Substitutions in a minibinder against FliS

The target was the bacterial flagellar secretion chaperone FliS: MSSNNGYEKYKKVDVSTASQNRLIVMLYDGAIKFLETACAAMDKKHGTEEAHNNIVKAQEIIYELLSSLNYEAGDIAHRLASIYTYMNQKLTEGNISKTKPPLLEVIRYLKELKTAWEGVEEQMSKANTENKTSANNNNSKDNSSSSSNTDSKLNITG

The starting binder had 77 residues: MLSEEEKEKIIEELEKLDKENKKAYKEALERHLELLEAFIEGKGEKEIEKAREKFIEAMEKLYKIAKKKEKLYEKLQ

The predicted pose of the binder on its target:
């Protein structure tokens, strides 16, 4: 017997918006640092393997960002994913040619995106401070079970 | 602790927030795409700043919905 019970749908959801925003900023920062390290390695006499390894690590981060999109949102998600795919293509070009310009182009884009996400973090911090000045909350006895994420998790926007 | 009626009202509110979240997520993706396109097309600083502000605003709306959902989930625990 199947039943449509909305309570069961929501019972085991674990959501944290602050953790998700912080993770996104850290992913962008990590990708930028890997690419900056790769650029520096290209100046070294024996730096080809180091440059390659760091480029691949940045590409893995960019792939995680595009894979995190909710493609049920339709065409807009696929179009956004295509731009991240373009970035990974540029990084592959720089890796093959062992030249900095393709990496520097992607670094510029990632820095602008990191700035935007830091703006989100700052805006949410201001909102929490204003709300907190009038809040008086004395609740903390709940212990949720450690359960996996579900459909109700926050989708990442890249 | 919670009556069945209270749980039902919370679930109804969560379903409304799910619908709002779908709309807000789609808008956030649209603003994200517009911001990236502005970078890549080499638009001027003012256009990039405007696109960034719209993205921040869309994300703030999305996170506020998520925060409301978090509080309701805590009540169902």
């Amino acid at each position: 017997m199947s039943s449509n019970n909305g309570y069961e749908k929501y019972k085991k959801v674990d959501v944290s918006t602050a953790s998700q925003n912080r993770l996104i900023v850290m992913l962008y920062d990590g990708a930028i640092k890997f690419l900056e390290t790769a650029c520096a390695a290209m100046d070294k006499k024996h730096g080809t393997e180091e440059a390659h390894n760091n480029i691949v690590k940045a590409q893995e981060i960019i792939y995680e960002l595009l894979s995190s999109l909710n493609y049920e949102a339709g065409d807009i998600a696929h179009r956004l994913a295509s731009i991240y795919t373009y970035m990974n293509q540029k990084l592959t070009e720089g890796n093959i040619s062992k030249t900095k310009p393709p990496l520097l182009e992607v670094i510029r884009y990632l820095k602008e995106l990191k700035t935007a996400w830091e703006g989100v973090e700052e805006q949410m911090s201001k909102a929490n401070t204003e709300n907190k000045t009038s809040a008086n909350n004395n609740n903390s006895k709940d212990n949720s079970s450690s359960s996996s994420n579900t459909d109700s998790k926050l989708n990442i926007t890249g | 602790m919670l009556s069945e009626e209270e749980k039902e009202k919370i679930i109804e509110e969560l379903e409304k927030l799910d619908k709002e979240n779908k709309k807000a997520y789609k808008e956030a993706l649209e603003r994200h795409l517009e911001l990236l396109e502005a970078f890549i097309e080499g638009k001027g600083e003012k256009e990039i700043e405007k696109a960034r502000e719209k993205f921040i605003e869309a994300m703030e709306k999305l996170y506020k919905i998520a925060k409301k959902k978090e509080k309701l989930y805590e009540k169902l625990q």

All structures here were predicted, and every binding outcome was computed from them rather than measured.

1. The first mutant, L36A/E70F, was made from the starting binder. L36, on helix 1, lay against target I83, Y84 and L113, while E70, on helix 2, grazed target V15, S16 and T17. With both substitutions, the binder was predicted to bind far worse. No reliable complex emerged. Shrinking a leucine among hydrophobic neighbours could have left a cavity, but the two effects could not be separated.

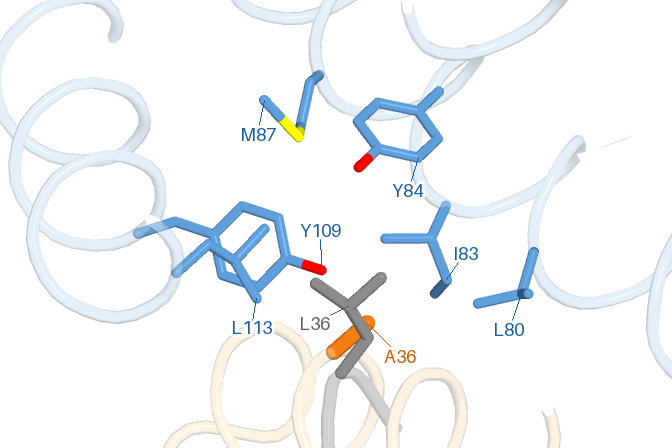
L36A near target I83, Y84 and L113, with the old side chain gray, the new one orange and target residues blue. Each close-up shows one of several predicted models, with close polar atoms joined by dashes; the description keeps to bonds found in a majority of the models.

2. I40L changed a helix 1 isoleucine that rested on target I83 and Y109. It probably impaired binding, going by the prediction. Leucine kept both neighbours, but binder Y25 lost its hydrogen bond to the backbone of target I156. The different branching may have shifted the helix, though the local contacts offered no explanation.

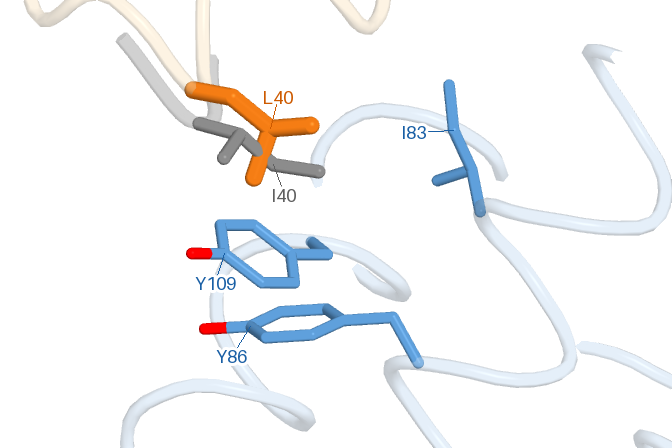
I40L with target I83, Y86 and Y109.

3. I11L altered a residue early in helix 1 that touched target G6 and Y7. Following this substitution, the complex showed impaired predicted binding. Leucine found no lasting partner, binder D18 lost its hold on target K9 and Y10, and binder E70 came near the like-charged target D14. Isoleucine's shape may have helped keep the target's N-terminal segment in place.

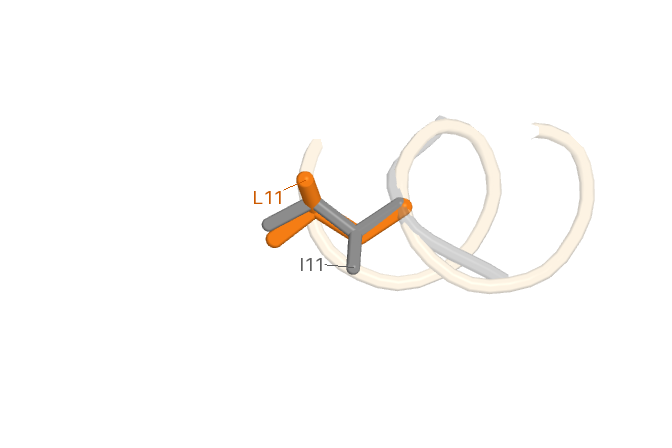
I11L, with the old binder overlaid on the new pose and no target residue close enough to draw.

4. Next came L33F, where the helix 1 leucine nestled among target I76, R79, L80 and I83. Here the binder ended up far worse in the prediction, and it could not be placed with confidence. A rigid ring was probably too bulky for a space already enclosed by target side chains.

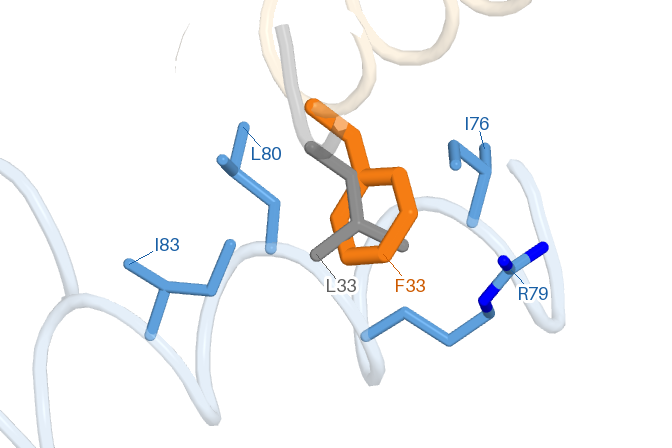
L33F with target I76, R79, L80 and I83.

5. D18M replaced a helix 1 aspartate that formed a salt bridge with target K9 and a hydrogen bond with target Y10. This variant was a weaker predicted binder than the parent sequence, the best design up to that point. Methionine made no consistent contact, and binder Y25 and H32 lost hydrogen bonds to the target's C-terminal backbone. The site apparently needed the carboxylate, whose polar interactions methionine could not reproduce.

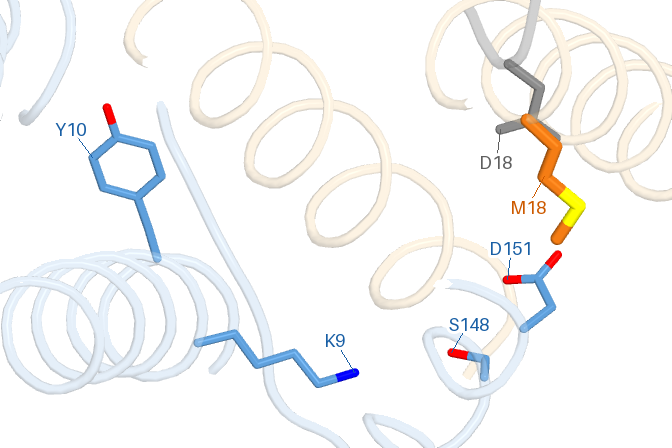
D18M with target K9, Y10, S148 and D151.

6. Y25K changed a helix 1 tyrosine that hydrogen-bonded to the backbone of target N70 and I156 and also touched target A73, N155 and T157. The mutant showed much poorer computed binding, with no dependable bound arrangement. A long, positively charged side chain may have been a poor match for these loops.

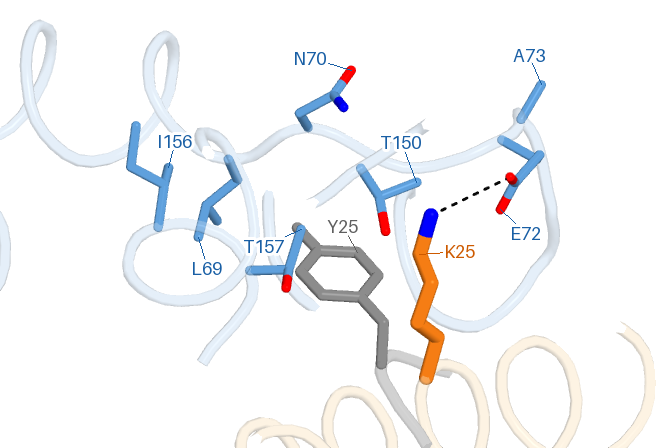
Y25K with target N70, A73, I156 and T157.

7. K26L involved a helix 1 lysine that only brushed target A73 and I76. If it became leucine, the binder was expected to bind worse. Leucine did reach target A73, but binder E30 left target I76, and binder Y25 and H32 lost their hydrogen bonds to the target's tail. Those losses probably outweighed the small hydrophobic gain.

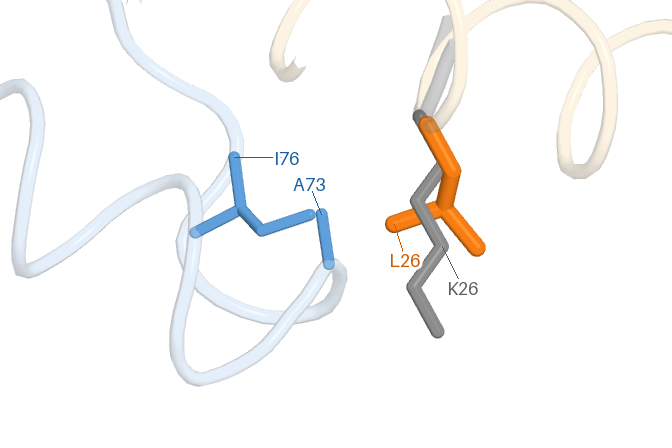
K26L with target A73 and I76.

8. F55D replaced a helix 2 ring that sat against target A116, W117 and V120. In the model, it probably impaired binding severely, leaving no trustworthy complex. Aspartate would have removed a broad nonpolar surface and buried an unpaired charge, both costly in so hydrophobic a patch.

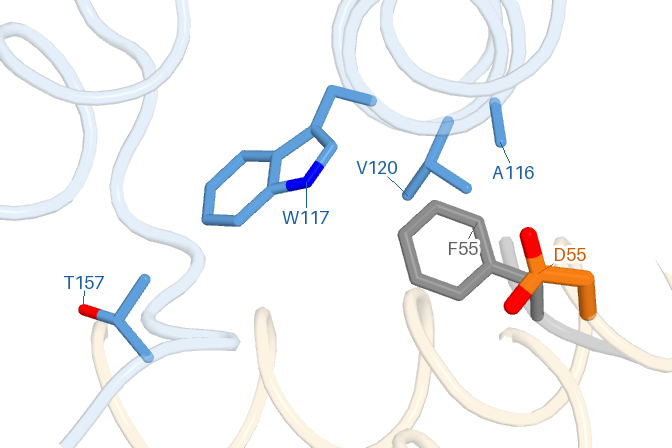
F55D with target A116, W117 and V120.

9. R52L changed a helix 2 arginine that made a salt bridge to target E112 and lay along target T115 and A116. Following the substitution, predicted binding fell sharply, and the docking was uncertain. Leucine had neither the charge nor the reach to pair with that glutamate, which likely explained the drop.

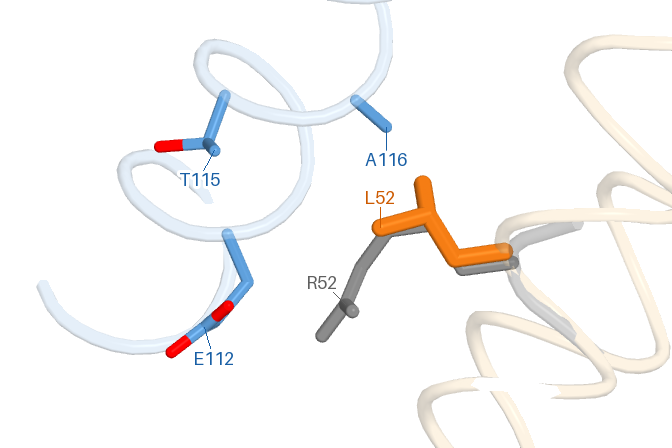
R52L with target E112, T115 and A116.

10. A28I enlarged a helix 1 alanine that had only faint contact with target T157. As for this mutant, it ended up binding far worse in the computation, with no convincing placement on the target. So light a contact explained little, but a branched side chain may have crowded the target's tail or the binder's own helices.

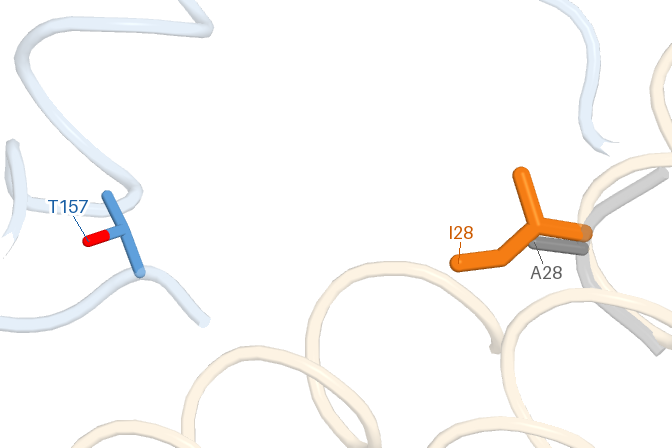
A28I with target T157.

11. L35H replaced a helix 1 leucine that skimmed target L113 and A116. The variant was a stronger predicted binder than the parent sequence. Histidine leaned against target E112 and hydrogen-bonded to it, although binder Y25, L29 and L33 each gave up a contact. Trading a marginal hydrophobic contact for a polar partner to the glutamate probably paid off. L35H was carried forward.

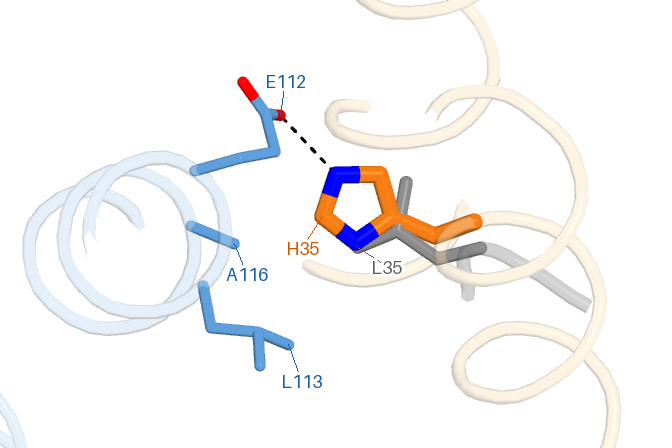
L35H with target E112, L113 and A116.

12. E70N removed the charge from a helix 2 glutamate at the fringe of target V15 and S16. This mutant showed essentially unchanged predicted binding. Asparagine settled against target V15, but this peripheral contact seemed to add little, and the substitution was not kept.

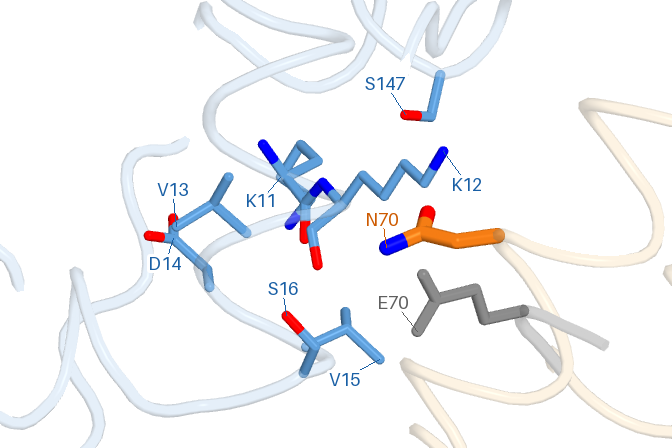
E70N with target D14, V15 and S16.

13. E60H changed a helix 2 glutamate that hydrogen-bonded to target Q123 and also touched target M124. With histidine there, the binder was predicted to bind worse. The ring still met target Q123 but lost the hydrogen bond and the M124 contact, and binder Y63 lost its hydrogen bond to target N21. Glutamate's flexible reach probably suited these neighbours better.

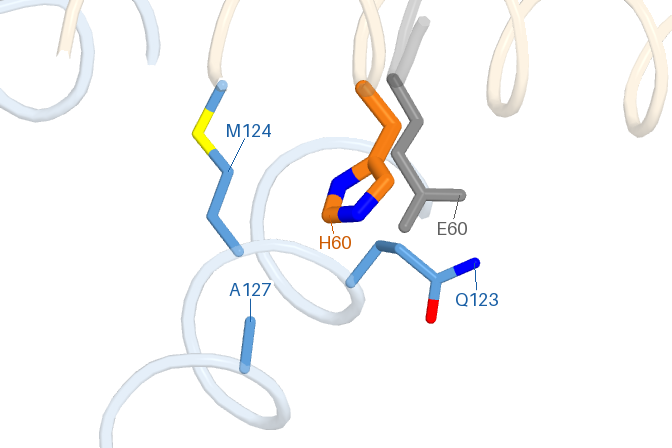
E60H with target Q123, M124 and A127.

14. Y73K replaced a helix 2 tyrosine that rested against target Y10. According to the prediction, it probably improved binding. Lysine kept that contact, hydrogen-bonded to the backbone of target K12 and formed a salt bridge with target D14, even as binder E70 drew near the same aspartate. A long cationic side chain seemed to suit a spot with both an aromatic and an acidic neighbour. Y73K joined L35H in the parent sequence.

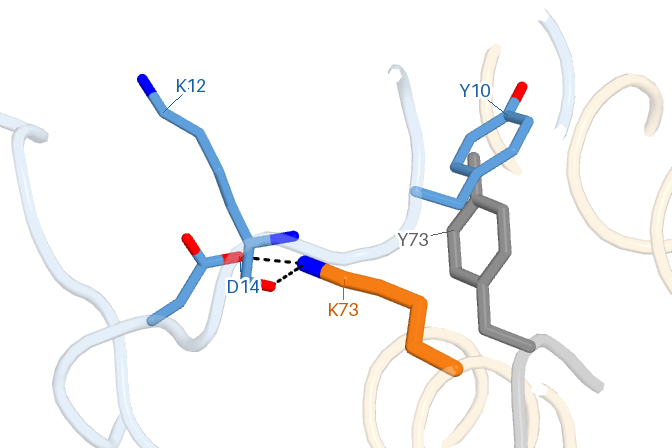
Y73K with target Y10, K12 and D14.

15. H32Q/A66I changed both helices. H32, on helix 1, touched target L80 and hydrogen-bonded to target Y84, while A66, on helix 2, hardly reached target T17. Following the pair, the complex showed improved predicted binding. Glutamine kept the L80 contact without the hydrogen bond, and isoleucine made fuller contact with T17. Filling that gap may have helped, but neither substitution was tested alone. Both were carried forward.

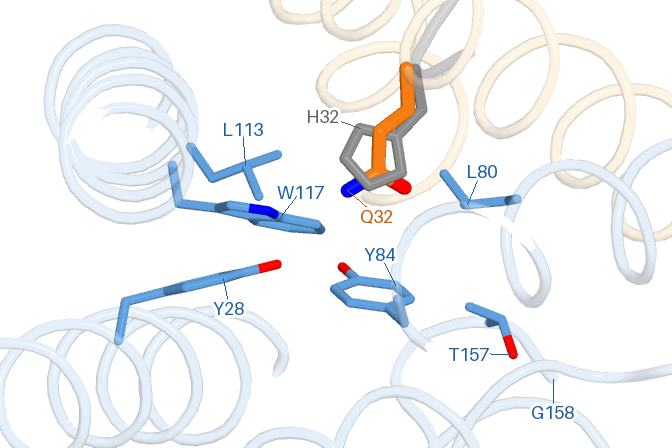
H32Q with target Y28, L80, Y84 and W117.

16. K73R revisited the lysine that touched target Y10 and paired with target D14. With arginine, the binder ended up binding about as well as before in the model. The Y10 contact survived, while the salt bridge disappeared, as did the close approach of binder E70 to target D14. Those changes may have cancelled, or the positive charge may have mattered more than the exact pairing. Lysine stayed.

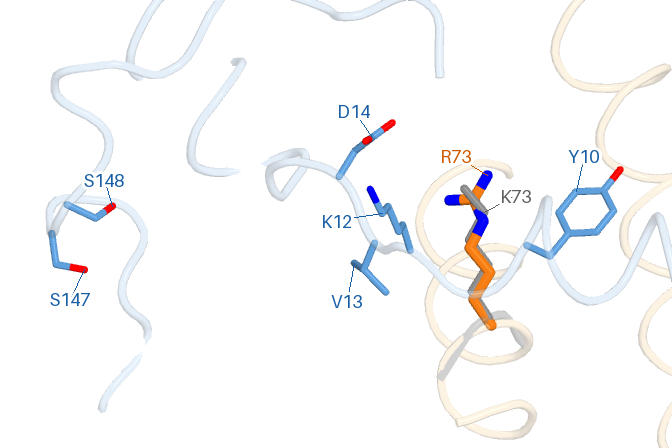
K73R with target Y10, K12 and D14.

17. Y25D returned to the tyrosine, which by then hydrogen-bonded to the backbone of target N70 and touched target A73 and T157. This variant was no different from the parent sequence in predicted binding. The pose shifted, aspartate hydrogen-bonded to target N70 and N155, and binder K26 reached target I76. These contacts apparently compensated for the ring, though the earlier lysine was tested in a different parent sequence. Tyrosine was retained.

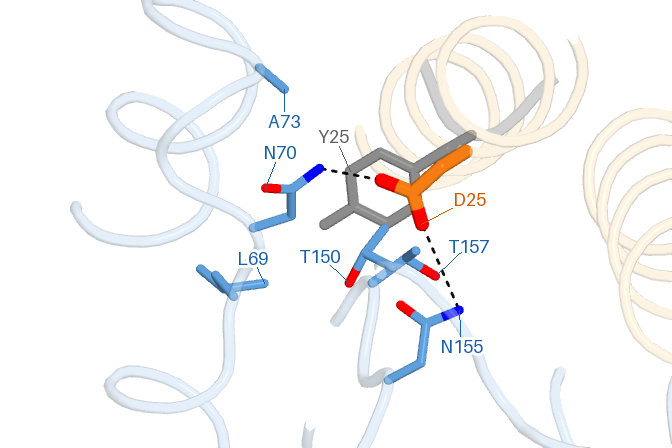
Y25D with target N70, A73, N155 and T157.

18. E74Q neutralized a helix 2 glutamate that had no persistent partner on the target. The mutant showed much the same computed binding. Glutamine found no partner either, so the position probably lay outside the working interface, and the substitution was dropped.

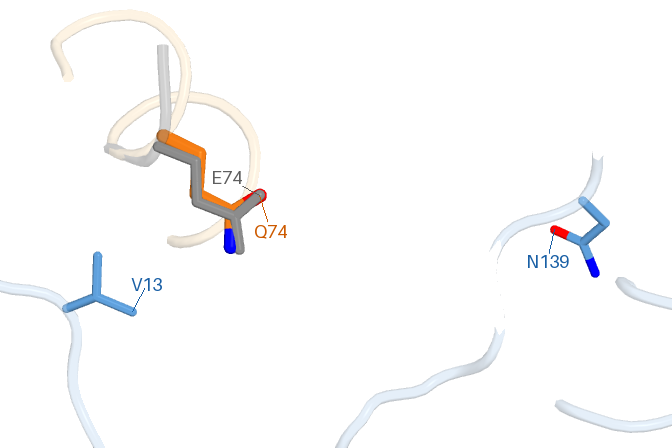
E74Q with target V13 and N139.

19. K67L replaced a helix 2 lysine that hydrogen-bonded to target N128. If leucine took its place, the binder was expected to bind about equally well. Leucine touched target T17 instead, seemingly an even exchange of a polar contact for a nonpolar one. The parent sequence stood.

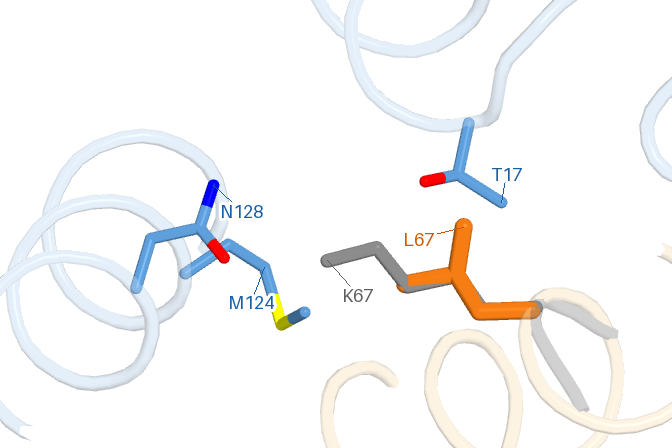
K67L with target T17, M124 and N128.

The best design carried H32Q/L35H/A66I/Y73K and was predicted to bind far better than the start, with a confidently modelled interface: MLSEEEKEKIIEELEKLDKENKKAYKEALERQLEHLEAFIEGKGEKEIEKAREKFIEAMEKLYKIIKKKEKLKEKLQ

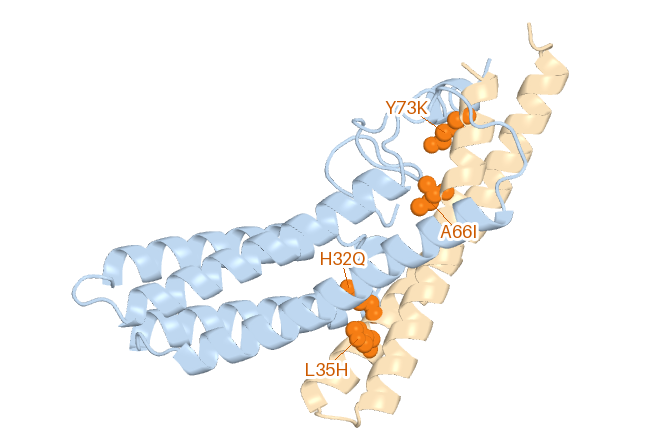
The final complex, with the target pale blue, the binder pale orange and the side chains that differ from the start as orange spheres.

The predictions favored a closely fitted hydrophobic centre. Binder L29, L33, L36 and I40 covered target I76, L80, I83, Y109 and L113, while binder F55, I56 and M59 covered the patch around target W117 and V120. Leucine was preferred at binder position 33, isoleucine at 11 and 40, a nonpolar ring at 55 and a small residue at 28.

Around that centre, the models favored specific polar partners: binder R52 and H35 for target E112, D18 for target K9 and Y10, E60 for target Q123, and lysine or arginine at 73 near target Y10 and D14. Binder Q32 and I66 were supported only as a pair. Positions 67, 70 and 74 tolerated the single substitutions tried, and 25 accepted tyrosine or aspartate. The changes to avoid were extra bulk at 28 or 33, a buried charge at 55, lysine at 25, and hydrophobic replacements at 18, 26 or 52.